Student: The target is nitrous-oxide reductase: MTTGATAAWTRRRWLKAALAAAAPAALGLGTYHAAAAPRQVVIKMTVKRFEFSKKVIVVKKGVPVVIEITSLDVPHGFAVPDFHARAEIVMPGKVAQVRFTPDKIGEFQYLCDIFCGEGHEKLEGRLIVRV

The starting nanobody is: QWQLVESGGGLVQAGGSLRLSCTASGFNWSKHADGWYRQTAGNEREWVAFITTSLRHYYADSVKGRFTISRDNAKNTVYLQMNSLKPEDTAVYYCAAERDSTYTSSWGQGTPVTVSS

Co-folded model of the target and the binder:
């Protein structure tokens, strides 16, 4: 049972996709519903000078990804160049969403694309796309 | 070749105004989120104002209500109108743009602003 969406994103709360399937309480075959594959994967992270809170993200080819990102200090950027996705800006105290569906397997980069200080060029992370 | 050319800095009395300009060549401001930064002695550069490709304007709390960022696409120029200047606004002001696939920032040389009491 979920509560209202207006309190959904706090510094200590993670939003999770709700699984709407009723789970029957039974022993044996047919009593468990396999968790439905998520319609999308939501990845929550923060950025500050000069690191992302997640340095490696692992996702599946063909599964839509939503990055929900906020800054802990100054304005930053967020871009996934190989999938043509970017935030317009990542402001402190606001959540930016970046959406893409990876269509190729491999290792890719996400990075800050707005100058944030004298370590900006090294503010990056790894995106791993698997089957 | 990508270049930023800054102008408009100088010495001004407290309460006065200055208009800084940053003219770009080799790229188009309308396709980038770009902005102004400043640096005081002994400190890192701090952001002052941004204007985005969707024309949203953002300001540091210390300058809200006094500074206005704008863009003139016909002149490929970003402006910072600085009103009600205070001695604590004394700094070297820089414009910057993120510009290529390596995400390397380009900077002007900076323009000094001195606000005297």
């Amino acid at each position: 049972m979920t509560t209202g969406a207006t309190a959904a994103w706090t510094r200590r709360r993670w939003l999770k996709a709700a699984l709407a399937a009723a789970a029957p309480a039974a022993l044996g075959l047919g009593t468990y519903h396999a968790a439905a594959a998520p319609r999308q994967v939501v990845i929550k992270m923060t950025v500050k000078r000069f690191e992302f809170s997640k340095k490696v993200i692992v996702v599946k080819k063909g599964v839509p990804v939503v990055i929900e990102i906020t800054s802990l200090d100054v304005p930053h950027g967020f871009a996934v160049p190989d999938f043509h996705a970017r935030a317009e800006i990542v402001m402190p105290g606001k959540v930016a969403q970046v959406r893409f569906t990876p269509d190729k397997i491999g290792e890719f980069q996400y990075l800050c694309d707005i100058f944030c200080g004298e370590g900006h060029e090294k503010l990056e992370g790894r995106l791993i796309v698997r089957v | 070749q990508w270049q930023l050319v800054e102008s408009g800095g100088g010495l001004v009395q407290a309460g006065g105004s200055l208009r800084l300009s940053c003219t770009a060549s080799g790229f188009n401001w309308s396709k980038h989120a770009d902005g102004w930064y400043r640096q005081t002695a002994g400190n890192e550069r701090e952001w002052v104002a941004f204007i985005t490709t969707s024309l949203r304007h953002y300001y540091a709390d210390s300058v809200k209500g006094r500074f206005t960022i704008s863009r003139d696409n016909a002149k490929n120029t970003v402006y910072l109108q600085m009103n009600s200047l205070k001695p604590e606004d004394t700094a070297v002001y820089y414009c910057a743009a993120e510009r290529d696939s390596t995400y390397t920032s380009s900077w002007g040389q900076g323009t000094p602003v001195t606000v005297s009491s």

Tutor: Every structure and every effect on binding here is a computational prediction, not a measurement.

Student: Should the binder mutation R56L be considered a gain-of-binding variant?

Tutor: No, predicted binding is about the same, so the start remains the working design. In CDR2, R56 forms a salt bridge with target E88, which leucine gives up. Binder T53 picks up a backbone hydrogen bond to that glutamate, which may compensate.

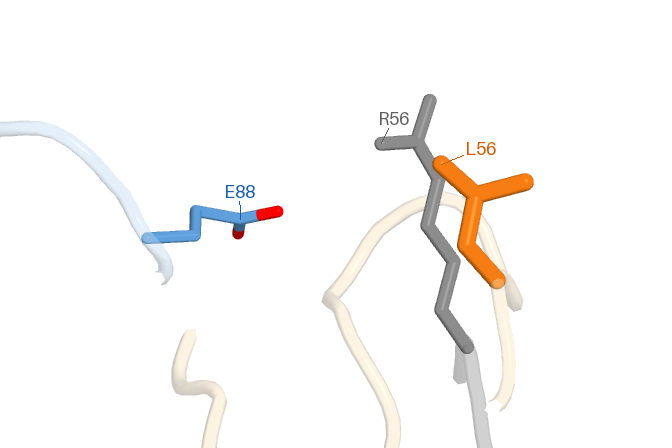
R56L beside target E88, with the old side chain gray, the new one orange and the target blue. The close-ups each come from a single predicted structure, whose polar contacts are dashed; some don't hold up in repeat predictions, and the text doesn't count them.

Student: Does S105W undermine what the working design already does well?

Tutor: No, it is predicted to build on it, and it is carried forward. The CDR3 serine touches only target F115. Tryptophan also reaches target I114 and hydrogen-bonds to the backbone of D113, so covering more of this hydrophobic loop probably helps. Binder E98 also gains a salt bridge to target R86, though it sits near the like-charged D113.

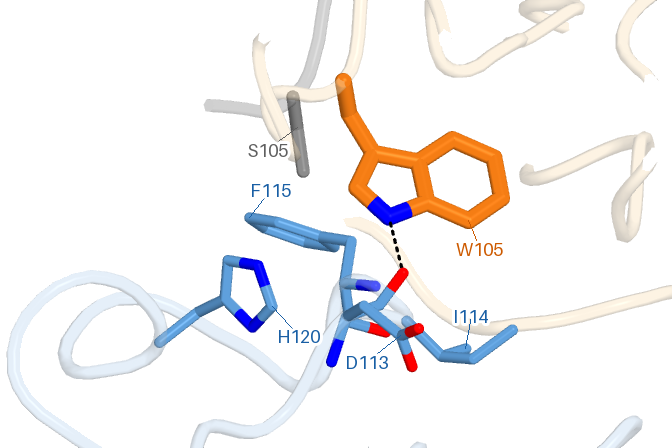
S105W with target D113, I114, F115 and H120.

Student: Would H32F+Y103F disrupt binding?

Tutor: Yes, modelled binding gets worse, and neither is kept. In CDR1, H32 hydrogen-bonds to target R86 and rests against R86 and E88, whereas phenylalanine finds no lasting contact. In CDR3, F103 keeps most of the tyrosine's packing. That makes H32F the likelier cause, but the two effects aren't separated.

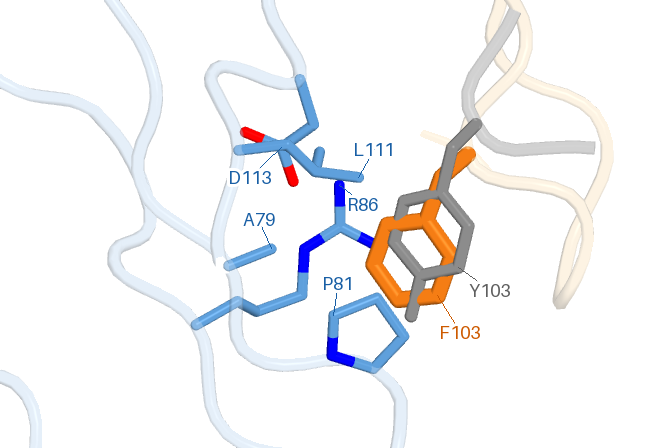
Y103F with target A79, P81, R86, L111 and D113.

Student: Is T53F something I'd regret ordering, binding-wise?

Tutor: No, it improves predicted binding and joins the working design. Both threonine and phenylalanine at this CDR2 position only graze target E88, so the contacts don't explain the gain.

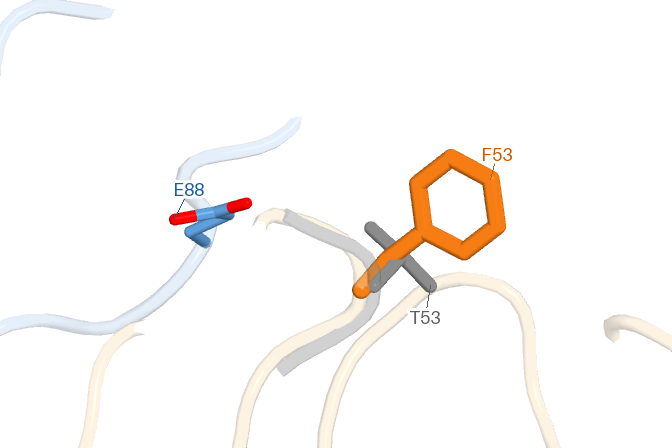
T53F beside target E88.

Student: Could F53H weaken the interaction?

Tutor: Yes, it is expected to, so F53 stays. Histidine sits more snugly against target E88, but binder H32 loses its packing with target D113 and I114. That loss may outweigh the local gain.

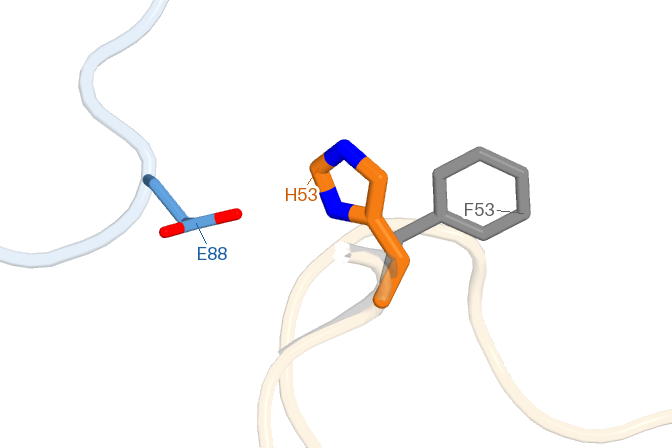
F53H beside target E88.

Student: Should T52A count as a gain-of-binding variant?

Tutor: No, it is predicted to lose a great deal of binding. The hydroxyl of T52, in CDR2, hydrogen-bonds to target E88, while alanine can only lie against it. Binder H32 also loses contacts with target R86 and E88. A new hydrogen bond from binder Y58 to E88 apparently can't replace that network.

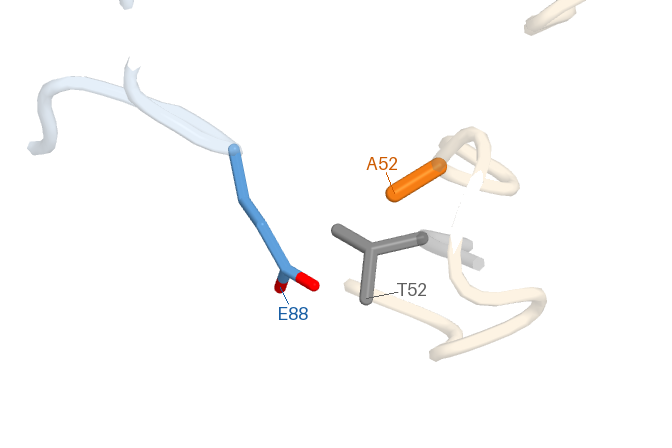
T52A beside target E88.

Student: Does Y58I undermine the working design?

Tutor: Yes, severely, according to the prediction. This CDR2 tyrosine lies against target I89 and M91, and so does isoleucine, so its partners alone don't explain the drop. A broad ring may cover them better than a short, branched chain. Binder H32 again loses contacts with target R86 and E88, although binder F53 gains some there.

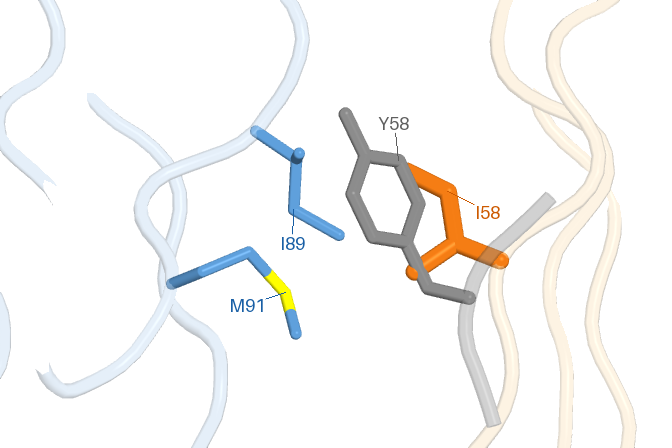
Y58I with target I89 and M91.

Student: Would Y103K disrupt binding to the target?

Tutor: Yes, computed binding is badly disrupted. The tyrosine ring rests on target A79, P81 and R86. Lysine leaves that patch for target L111 and E121 and forms a salt bridge with E124. The ring's packing seems to be worth more than the new charge pair.

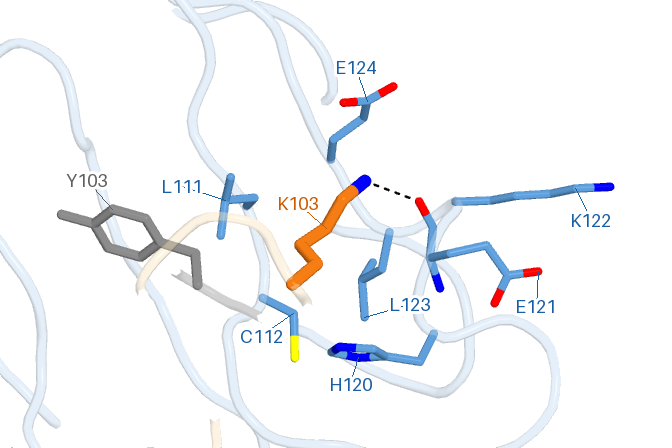
Y103K with target residues including L111, E121 and E124.

Student: Would I regret ordering F50M?

Tutor: Probably; predicted binding gets much worse. In CDR2, F50 sits among target P75, I89 and I114. Methionine keeps only I114, and the binder shifts on the target. It is hydrophobic too, but a flexible chain presumably can't bridge these loops as a rigid ring does.

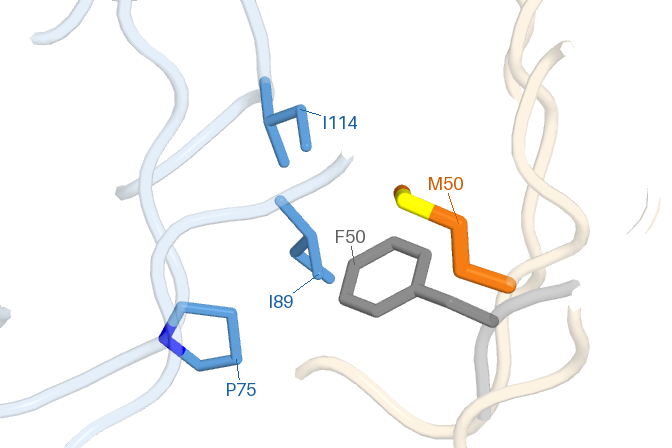
F50M with target P75, I89 and I114.

Student: Could S30F+W105P weaken the interaction with the target?

Tutor: Unlikely; the pair is predicted to strengthen it, and both enter the working design. Position 30, in CDR1, makes no persistent target contact before or after. Proline at 105 keeps target F115 but gives up I114, so the contacts don't account for the gain. Proline might stiffen CDR3 in a useful shape, but neither mutation can be credited alone.

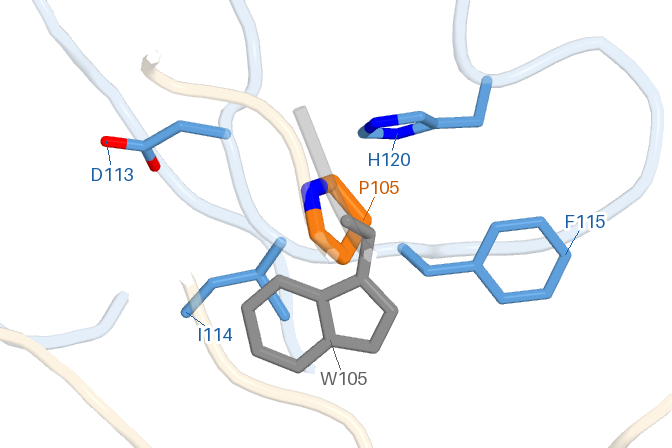
W105P with target D113, I114, F115 and H120.

Student: Should Y103D be considered a gain-of-binding variant?

Tutor: No, the predicted loss is large. Aspartate abandons target A79, P81 and R86 and finds no stable partner. The binder settles differently, and its framework residue Y37 loses hold of target F115. With both lysine and aspartate faring badly, this patch appears to want a ring more than either charge.

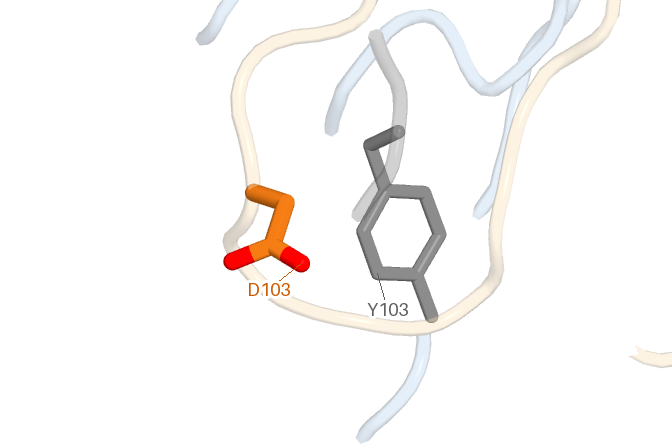
Y103D, with the old binder laid onto the new pose and no target residue close enough to draw.

Student: Does F50W undermine what the working design does well?

Tutor: Yes, it greatly undermines modelled binding. Tryptophan keeps target I89 and I114 but loses P75, and binder W47 loses target V74. The larger ring may fit poorly enough to unsettle its neighbours.

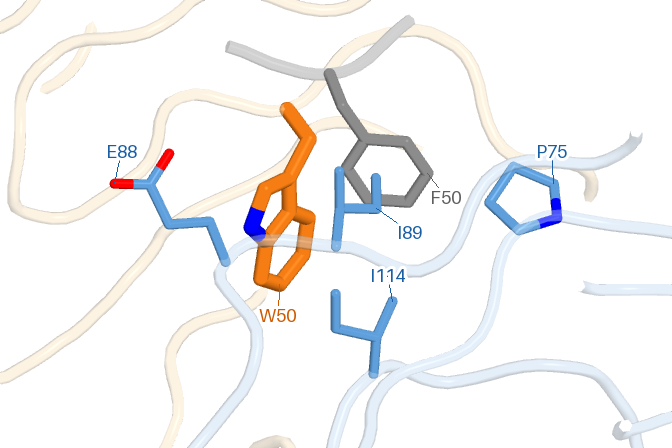
F50W with target P75, E88, I89 and I114.

Student: Would F50Y+E98D disrupt binding?

Tutor: Yes, predicted binding falls sharply. Tyrosine brings a hydroxyl into a hydrophobic site and, like methionine and tryptophan, loses target P75. In CDR3, the shorter D98 drops the salt bridge to target R86 and only brushes D113. Either mutation, or both, could be responsible.

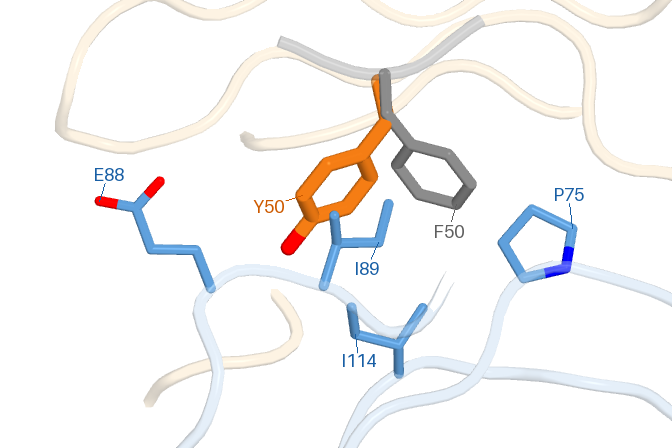
F50Y with target P75, E88, I89 and I114.

Student: Is T52R a variant I'd regret ordering?

Tutor: Probably; computed binding gets worse. Arginine hydrogen-bonds to the backbone of target E88 and reaches I114, but it forms no salt bridge and brings its positive charge near target R86. Binder H32 also loses its contacts with R86 and E88. Repulsion and crowding are plausible causes.

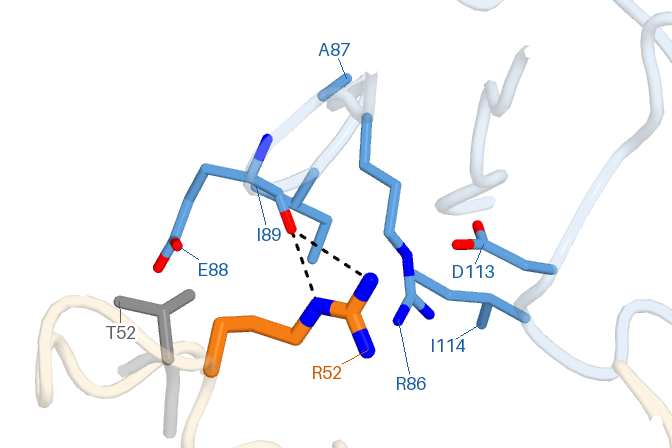
T52R with target residues including R86, E88, I89 and I114.

Student: Could T52N weaken the interaction?

Tutor: Yes, it is expected to weaken it greatly, so T52 stays. Asparagine still hydrogen-bonds to target E88 but no longer touches I89, and binder S54 loses its backbone hydrogen bond to E88. A hydrogen bond alone seems insufficient, and threonine's compact, branched shape probably matters too.

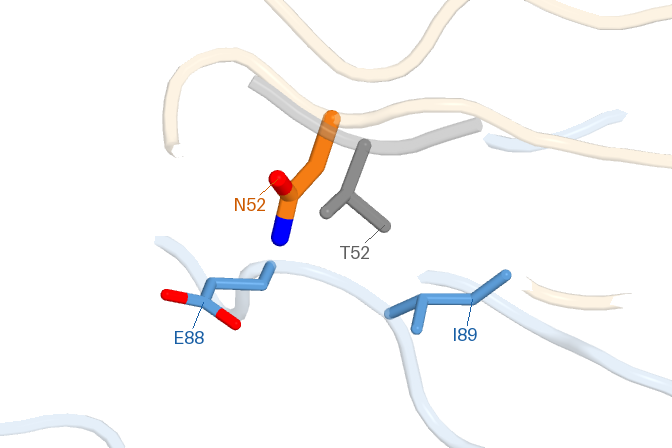
T52N with target E88 and I89.

Student: Which design comes out best overall?

Tutor: The one carrying S30F+T53F+S105P relative to the start. It is predicted to bind far better than the starting nanobody, and its interface is modelled with confidence.

Its sequence is: QWQLVESGGGLVQAGGSLRLSCTASGFNWFKHADGWYRQTAGNEREWVAFITFSLRHYYADSVKGRFTISRDNAKNTVYLQMNSLKPEDTAVYYCAAERDSTYTPSWGQGTPVTVSS

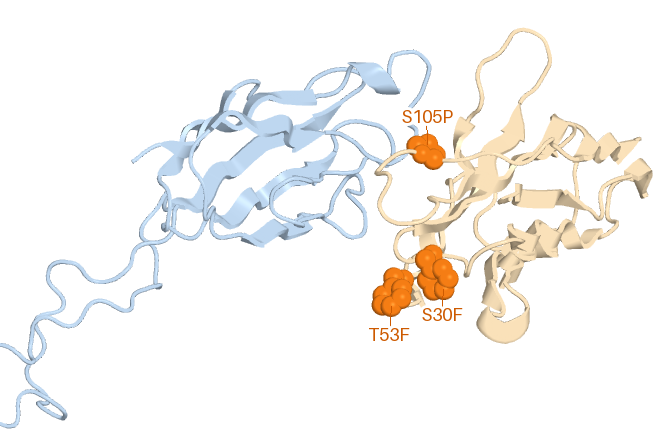
The final complex, with the target pale blue, the binder pale orange and the side chains that differ from the start as orange spheres.

Student: So what does this target want from a binder?

Tutor: The predictions favor aromatic side chains against its hydrophobic loops. Binder F50 spans target P75, I89 and I114, binder Y58 covers target I89 and M91, and binder Y103 lies on target A79, P81 and R86. The framework takes part too, though no variant tests it: W47 meets target V74, P75 and M91, Y37 and W107 meet target F115, and E44 pairs with target R49.

They also favor a closely fitted polar network. Binder T52 and S54 hydrogen-bond to target E88, while binder H32 and E98 engage target R86. The salt bridge from binder R56 looks dispensable. Phenylalanine is preferred at binder position 53, and F30 with P105 is favored as a pair, for reasons the contacts leave open.

In the binder, the predictions argue against a charge at 103, isoleucine in place of the ring at 58, a flexible or bulkier residue at 50, and alanine, asparagine or arginine at 52. At those positions, fit appears to count for more than similar chemistry or an added contact.